# Recognizing a strand edge and a histidine-rich surface on pseudouridine synthase

An exposed strand edge offers backbone hydrogen bonds, but water already satisfies them. A binder has to replace that water with well-aligned partners while also fitting the side chains nearby. On this pseudouridine synthase, those side chains formed a mixed surface of hydrophobic groups, histidines and charges of both signs, and the binder was a 66-residue miniprotein. No measurements entered this account: all structures and effects on binding were predicted.

Target sequence: MSLDILHIDDDLVVVNKPSGLLVHRTDLAKHEQDAVVQRLNEQLGRWVYPVHRLDRATSGVLVMALKDDVARHLGGQFMERSTGKNYLAIVRGHTASDGVIDYPLAKLNEEKGRARFKIEGTEKEAISHFQTLESFQIPVPVSRYEQMRLSLVSVEPEQGRTHQIRRHFKHIFHPLLGDTRYGCRHHNQAMRDHWSQDLRLMLHAEQLSFTHPVNQQRIAVSAPMPDDMSALLDSLRTQTFN

Starting binder: RRRAIRLRYPNIEEYLEWLEDAMDDDDDEESREAIEAIAEDAIEHFASLGEDVEAIRRLLRRYLRR

In silico complex, binder last:
Amino acid sequence: MSLDILHIDDDLVVVNKPSGLLVHRTDLAKHEQDAVVQRLNEQLGRWVYPVHRLDRATSGVLVMALKDDVARHLGGQFMERSTGKNYLAIVRGHTASDGVIDYPLAKLNEEKGRARFKIEGTEKEAISHFQTLESFQIPVPVSRYEQMRLSLVSVEPEQGRTHQIRRHFKHIFHPLLGDTRYGCRHHNQAMRDHWSQDLRLMLHAEQLSFTHPVNQQRIAVSAPMPDDMSALLDSLRTQTFN
Amino acid sequence: RRRAIRLRYPNIEEYLEWLEDAMDDDDDEESREAIEAIAEDAIEHFASLGEDVEAIRRLLRRYLRR
């Protein structure tokens, strides 16, 4: 199945990754054939080089290099934090107007190919900036609350630590809706019952900016909000009361 | 450097609502440390605005003794 190409030139390609698709295979060569790299190789008829990644469940902007030297240059930009990143998320509760989550994150132990446990003493700097774009209150009972509260937030992480936004928002008691690892089980179940059994992680990589490795121009690419996320927001707006 | 988590609620009443919800959520060591750090930042912020922060201090003391 072909990927939505947001930008392509001789040196790089930018796609809108769908939720649920891996960026590349690691220990899945036997059974899992479906990843961004494999789809692009087939779609473009040439090899692509991953330079960063999104979580499997995260949707949005993803850049791949078409040349080895371009891959090294782009990879360097992610390591040096000279890229610009913006995400959209739907989170539990009413968030502050804006905030800074400056909280170091430990590496996660990978057991059987999955990140499971924090490795103590491996904390690395992790800083996420956010602002609330919209708040919702709907007549859906959840846990001890008679009404469910949610917020749409814009998030700018300074690094790309594993699960950074998901872990940071859990840490401030605003876990992401649809997150099965760090989320609120009761909110996720209530939304599955009330809205859709297909609820997924409500995290979208909305914009990525970087310097083009060959022509040195600044590029900014935006991915449109996924249809399911837009439909959920429309539903929340219709149901929200003051 | 020691950077704190900074959550800028528009007023102390909305902050207190968040604080009570957070105290009723997870009750492990990481959660308690997060609440304490966030509350200390909020106390400094609201006090600098001339607000009476004793309600925050009272809730935090009660929470940390549980």
């Amino acid at each position: 199945m072909s990927l939505d190409i947001l930008h392509i030139d001789d040196d790089l390609v930018v796609v809108n990754k769908p939720s649920g698709l891996l960026v590349h295979r690691t220990d899945l060569a036997k059974h899992e054939q479906d990843a961004v790299v494999q789809r692009l190789n087939e779609q473009l008829g040439r090899w692509v080089y991953p330079v960063h990644r999104l979580d499997r469940a995260t949707s949005g902007v993803l850049v791949m290099a078409l040349k080895d030297d371009v891959a090294r240059h782009l990879g360097g930009q992610f390591m040096e934090r000279s890229t610009g990143k913006n995400y959209l998320a739907i989170v539990r509760g009413h968030t502050a107007s804006d905030g800074v989550i400056d909280y170091p994150l430990a590496k996660l132990n990978e057991e059987k190919g999955r990140a499971r446990f924090k490795i103590e003493g491996t904390e690395k700097e992790a800083i996420s900036h956010f602002q609330t774009l919209e708040s919702f209150q709907i007549p859906v009972p959840v846990s001890r609350y008679e009404q469910m509260r949610l917020s749409l937030v814009s998030v700018e992480p300074e690094q790309g630590r594993t699960h950074q936004i998901r872990r940071h928002f859990k840490h401030i008691f605003h876990p992401l809706l649809g997150d099965t690892r760090y989320g609120c089980r009761h909110h996720n179940q209530a939304m599955r019952d009330h809205w859709s059994q297909d609820l997924r992680l409500m995290l979208h990589a909305e914009q990525l900016s970087f310097t083009h490795p060959v022509n040195q121009q600044r590029i900014a690419v935006s991915a449109p909000m996924p249809d399911d996320m837009s439909a959920l927001l429309d539903s929340l707006r219709t149901q929200t009361f003051n | 450097r020691r950077r704190a988590i900074r959550l800028r609620y528009p007023n102390i009443e909305e902050y207190l609502e968040w604080l009570e919800d957070a105290m009723d959520d997870d009750d492990d060591e990481e959660s308690r440390e997060a609440i304490e750090a966030i509350a200390e930042d909020a106390i400094e912020h609201f006090a600098s605005l001339g607000e009476d922060v004793e309600a925050i201090r009272r809730l935090l003391r009660r929470y940390l003794r549980r």

In the starting model, the binder's strand paired with target S97, D98 and V100, while its first two helices gathered around target H171, I172, F173 and H174. Acidic binder residues met basic target residues at the margins. Each design was made from the best one so far, called the template.

## The binder's strand and its flanking loops

The first edit, R3P, replaced an arginine just ahead of the strand that formed a salt bridge with target D102. With R3P applied, predicted binding was enhanced, and this design became the template. The proline rested against target Y103 and P104, and binder A4 gained a backbone hydrogen bond with target D102. Nonpolar contact and longer strand pairing plausibly outweighed the loss of the salt bridge and of hydrogen bonds to target H174 and I172. Binder Y9 also found the backbone of target H94.

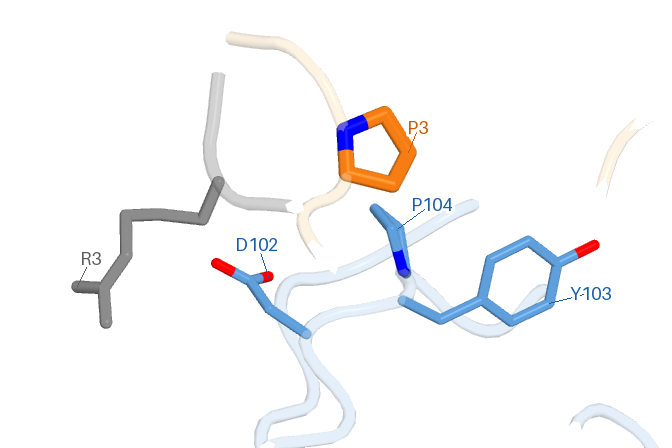
R3P beside target D102, Y103 and P104, with the old binder laid onto the new pose, the old side chain gray, the new one orange and target residues blue. Throughout, dashed lines are the polar contacts of just the one model drawn; the text goes by what most predictions agree on, which may be fewer bonds.

R8N/Y9L altered the strand's other end. R8 paired through its backbone with target S97 and D98, while Y9, in the following loop, lay against target T95 and A96 and hydrogen-bonded to target H94. In this variant, the computed association was far weaker than in the template, which was kept. No reliable bound arrangement emerged. Loss of the tyrosine's ring and hydroxyl was a possible cause, although the two edits could not be separated.

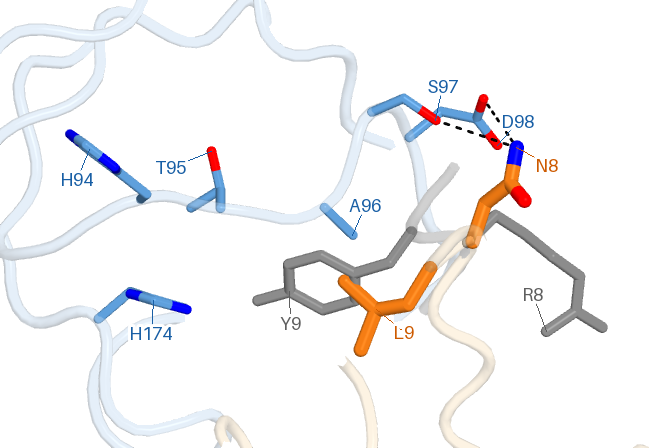
R8N/Y9L beside target H94 through D98 and H174.

## The helices around target F173

A4R/W18H/D24A/D25E combined a strand edit with three in the first helix. A4 paired with target D102, W18 contacted target F173 and hydrogen-bonded to target H174, D24 grazed target R144, and D25 touched target F173 while bridging to target R92. Predicted binding by the variant surpassed that of the template, and all four edits were carried forward.

R4 kept the backbone bond, A24 the glancing contact and E25 the salt bridge. H18 stayed against both target rings but hydrogen-bonded to the backbone of target I172. Elsewhere, binder Y9 regained its bond to target H174, binder D21 settled against target Y145, and binder I38 reached target F173. The smaller ring at position 18 may have allowed a closer fit, but no single edit could be credited.

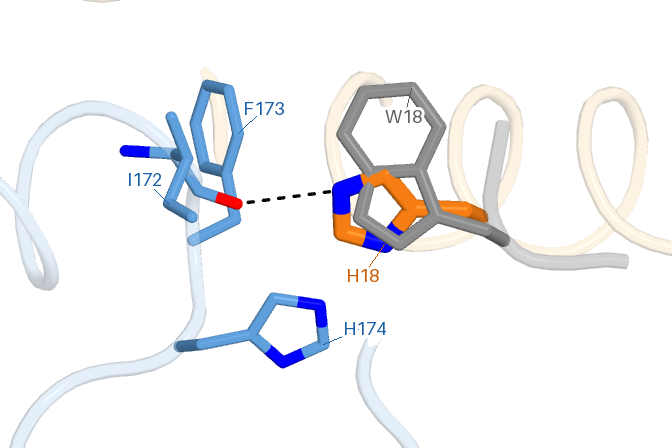
W18H beside target I172, F173 and H174.

Y15M/E29A changed one residue in each of the first two helices, neither in steady contact with the target. Under these edits, the modelled interface became stronger, and the design became the template. The new side chains made no steady contact either, but binder H18 gained a hydrogen bond to target H174, and binder L7 gained contact with target I172. The benefit was presumably indirect, perhaps through the way the helices settled.

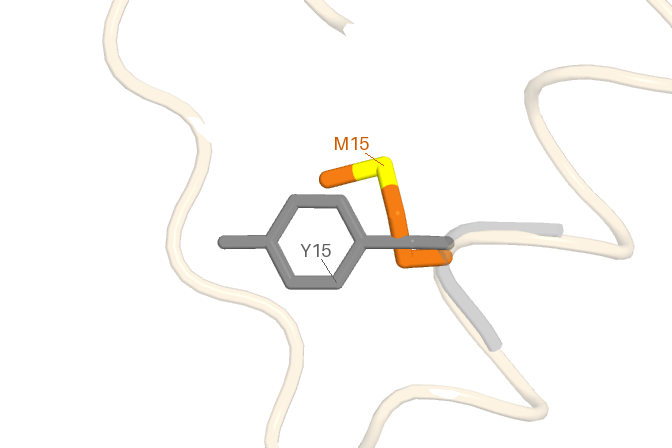
Y15M, with no target residue close enough to be drawn.

## The strand edge and the binder's outer surface

R6E/Y9E introduced two carboxylates. R6 had paired with and leaned on target V100, while Y9 had covered target T95 and A96 and hydrogen-bonded to target H94 and H174. The edits were predicted to destabilize the complex greatly and were dropped. The variant could not be placed with confidence. Added negative charge near target D98 or loss of the tyrosine's contacts could have been responsible.

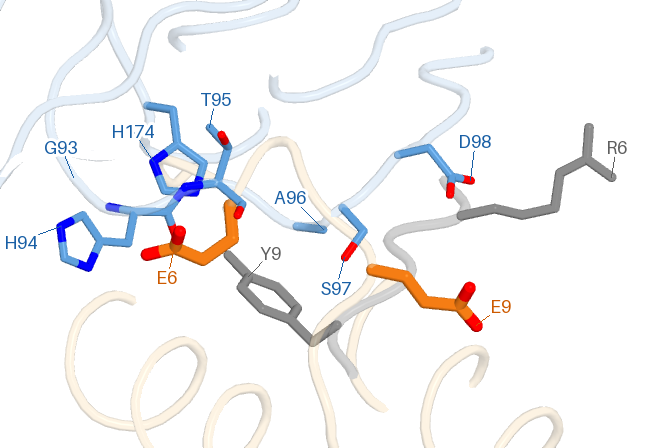
R6E/Y9E laid onto the template's pose, near target G93 through D98 and H174.

A37I/A55P replaced alanines in the second and third helices, both without steady target contact. Between template and variant, neither was clearly the better predicted binder, so the template stayed. The new residues also remained out of steady contact, which probably explained the tolerance. Binder I38 gained contact with target I172, while binder R6 lost its packing against target V100.

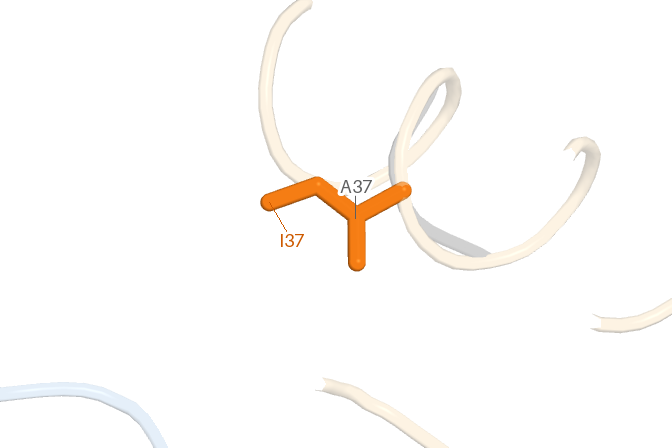
A37I, with no target residue within drawing distance.

## Side chains facing target A96 and F130

Y9E/D26A exchanged the tyrosine spanning target H94, T95, A96 and H174 for glutamate and trimmed a loop aspartate that had no steady partner in the template. With these edits applied, expected binding was sharply reduced, and neither was kept. No dependable pose was found. Because D26 had no lasting contact to lose, suspicion fell mainly on Y9E.

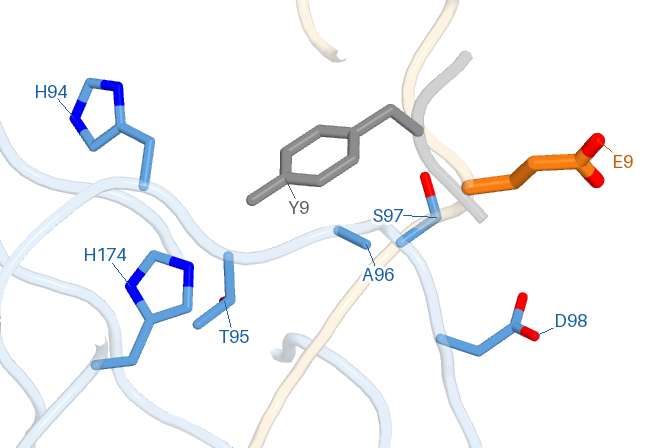
Y9E laid onto the template's pose, beside target H94 through D98 and H174.

L7K changed only the strand leucine that nestled against target F130 and I172. In this variant, the computed association was far weaker than in the template, so leucine stayed. The model gave no trustworthy placement. Lysine would probably have had to bury its charge against hydrophobic side chains, giving up water in the middle of the paired strand.

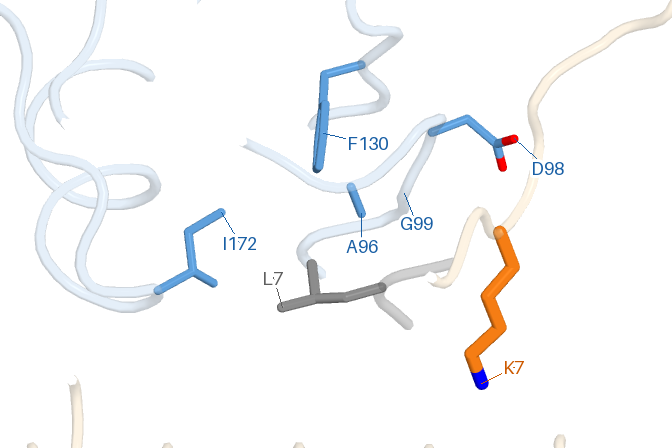
L7K laid onto the template's pose, among target A96, D98, G99, F130 and I172.

R4Y/I5M/L7M/I35E altered three strand positions and the second helix. R4 had paired with target D102, I5 had touched target I172, L7 had met target F130 and I172, and I35 had rested on target F173. Predicted binding by the variant trailed far behind that of the template, and the edits were discarded. Its contacts could not be assigned reliably. A carboxylate against the ring of target F173 was a likely liability, though the strand edits may also have contributed.

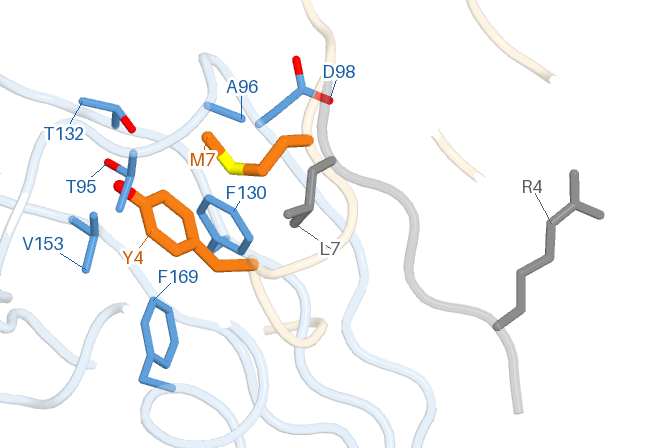
R4Y and L7M laid onto the template's pose, with target residues including A96, D98, F130 and F169.

Y9E was then made alone, removing the ring that lay on target T95 and A96 and the hydrogen bonds to target H94 and H174. Under this edit, the modelled interface became much weaker, and the template was retained. No convincing pose remained. This edit was thus sufficient to account for the losses in both earlier designs containing it. Glutamate apparently could not replace a broad aromatic surface tipped with a hydroxyl that can both donate and accept hydrogen bonds.

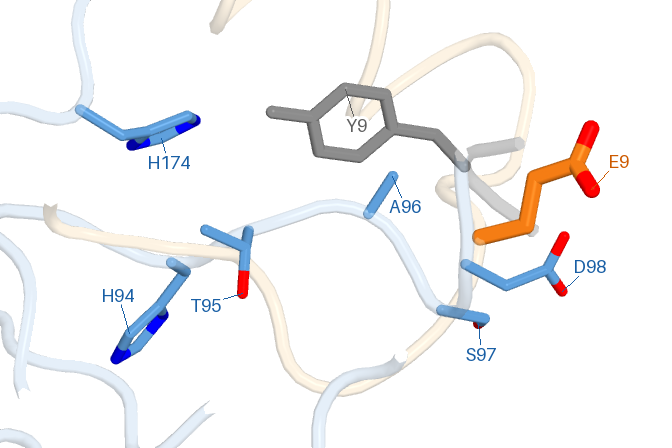
Y9E alone, laid onto the template's pose near target H94 through D98 and H174.

Y9E/E14A combined the same tyrosine replacement with removal of a first-helix charge that had no steady target contact. The pair was predicted to destabilize the complex severely and was not adopted. In a shifted pose, E9 touched only target A96, and A14 had no steady partner. Binder E17 lost its salt bridge with target R149, and binder E30 its packing against target H171. Restoring the binder's net charge gave no rescue, suggesting a local problem at position 9.

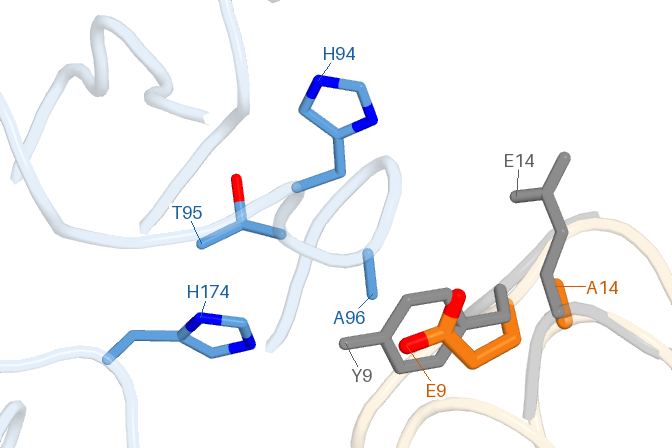
Y9E/E14A with target H94, T95, A96 and H174.

## Contacts around target V100, F173 and R144

R6E alone reversed the charge of the strand residue that paired with and leaned on target V100. Neither template nor variant emerged as the better predicted binder, and the template stayed. E6 preserved both interactions, and binder R1 gained a salt bridge with target D102. Position 6 seemed to act largely through its backbone, which pointed to Y9E as the damaging part of R6E/Y9E.

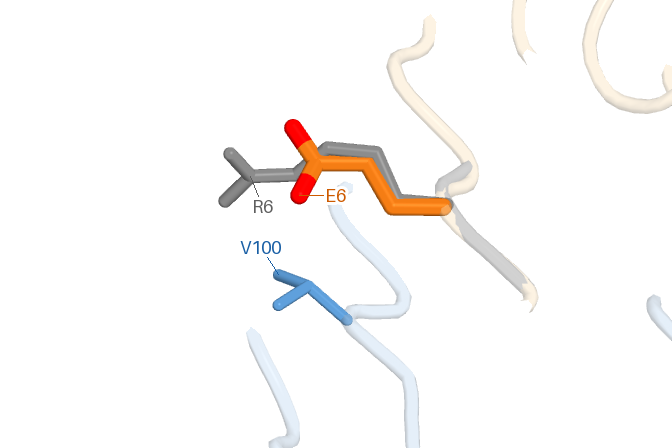
R6E beside target V100.

I38L moved a methyl branch in a second-helix residue that touched target F173. With I38L applied, predicted binding was reduced, so isoleucine was kept. Leucine still reached the ring, and binder R1 and I5 gained contacts with target D102 and I101, respectively, but binder H18 lost its hydrogen bond to target H174. The altered shape may have disturbed the fit of the neighboring helix.

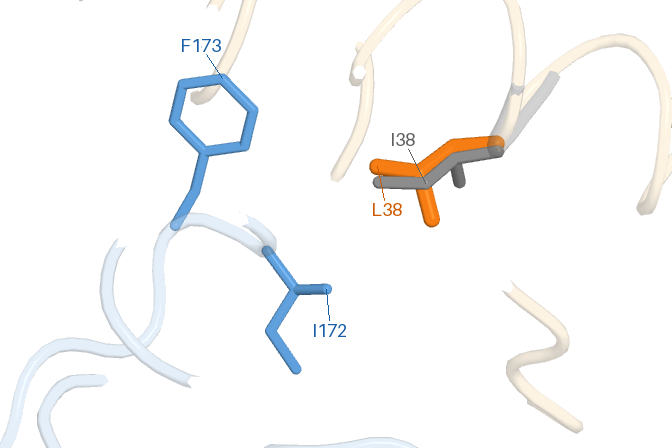
I38L beside target I172 and F173.

I5V/E33A shortened a strand residue lying against target I172 and a second-helix residue that only brushed target Y103. In this variant, the computed association was about as strong as in the template, which was retained. V5 contacted target I101 instead, and A33 had no steady partner. New interactions with target D102 and R149 may have offset the loss of binder E30's packing against target H171.

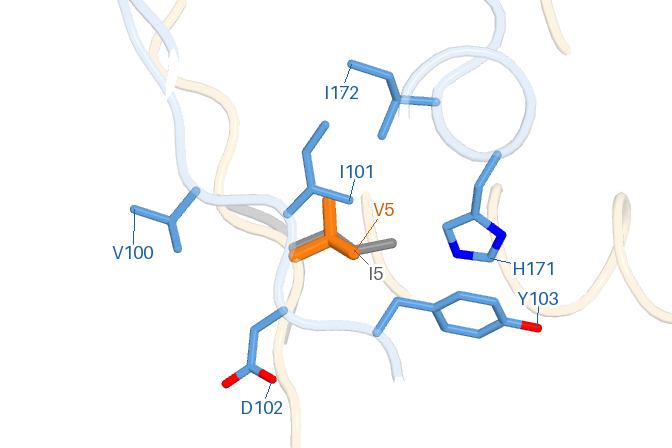
I5V with target V100 through Y103, H171 and I172.

E20R reversed a first-helix charge that lacked steady target contact. Predicted binding by the variant resembled that of the template, and the edit was not carried forward. R20 only skimmed target R144, presumably too loosely for repulsion to matter.

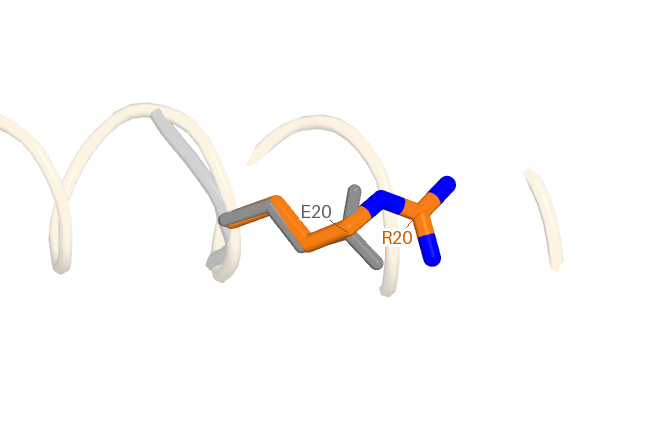
E20R, with no target residue near enough to be drawn.

## The interface as a whole

The best design carried R3P/A4R/Y15M/W18H/D24A/D25E/E29A. Its interface was modelled with confidence, and its predicted binding was far better than that of the starting binder.

Final binder: RRPRIRLRYPNIEEMLEHLEDAMAEDDDAESREAIEAIAEDAIEHFASLGEDVEAIRRLLRRYLRR

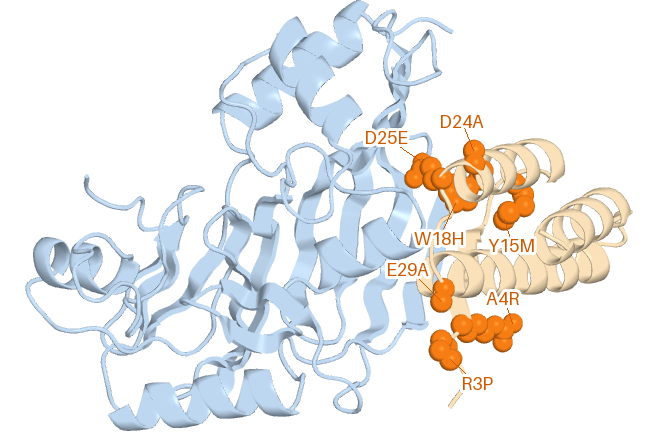
The final complex, with the target pale blue, the binder pale orange and side chains that differ from the start as orange spheres.

The predictions favored a binder strand whose backbone at positions 4, 6 and 8 paired with target D102, V100, D98 and S97, preceded by proline at position 3 against target Y103. The clearest side-chain preferences were for hydrophobic leucine at position 7, against target F130 and I172, and tyrosine at position 9, spanning target H94 to A96 and H174.

On the helices, the favored design surrounded target F173 with binder A22, S31, A34, I35 and I38, with isoleucine preferred to leucine at 38. Binder H18 hydrogen-bonded to target I172 and H174, while acidic binder residues 17, 21, 25 and 30 met target R149, Y145, R92 and K118, respectively, although none of these was tested alone. The predictions tolerated charge reversal at binder positions 6 and 20 and, within a paired edit, valine at 5. They disfavored lysine at 7, glutamate at 9 and, less certainly, leucine at 9 or a charge at 35.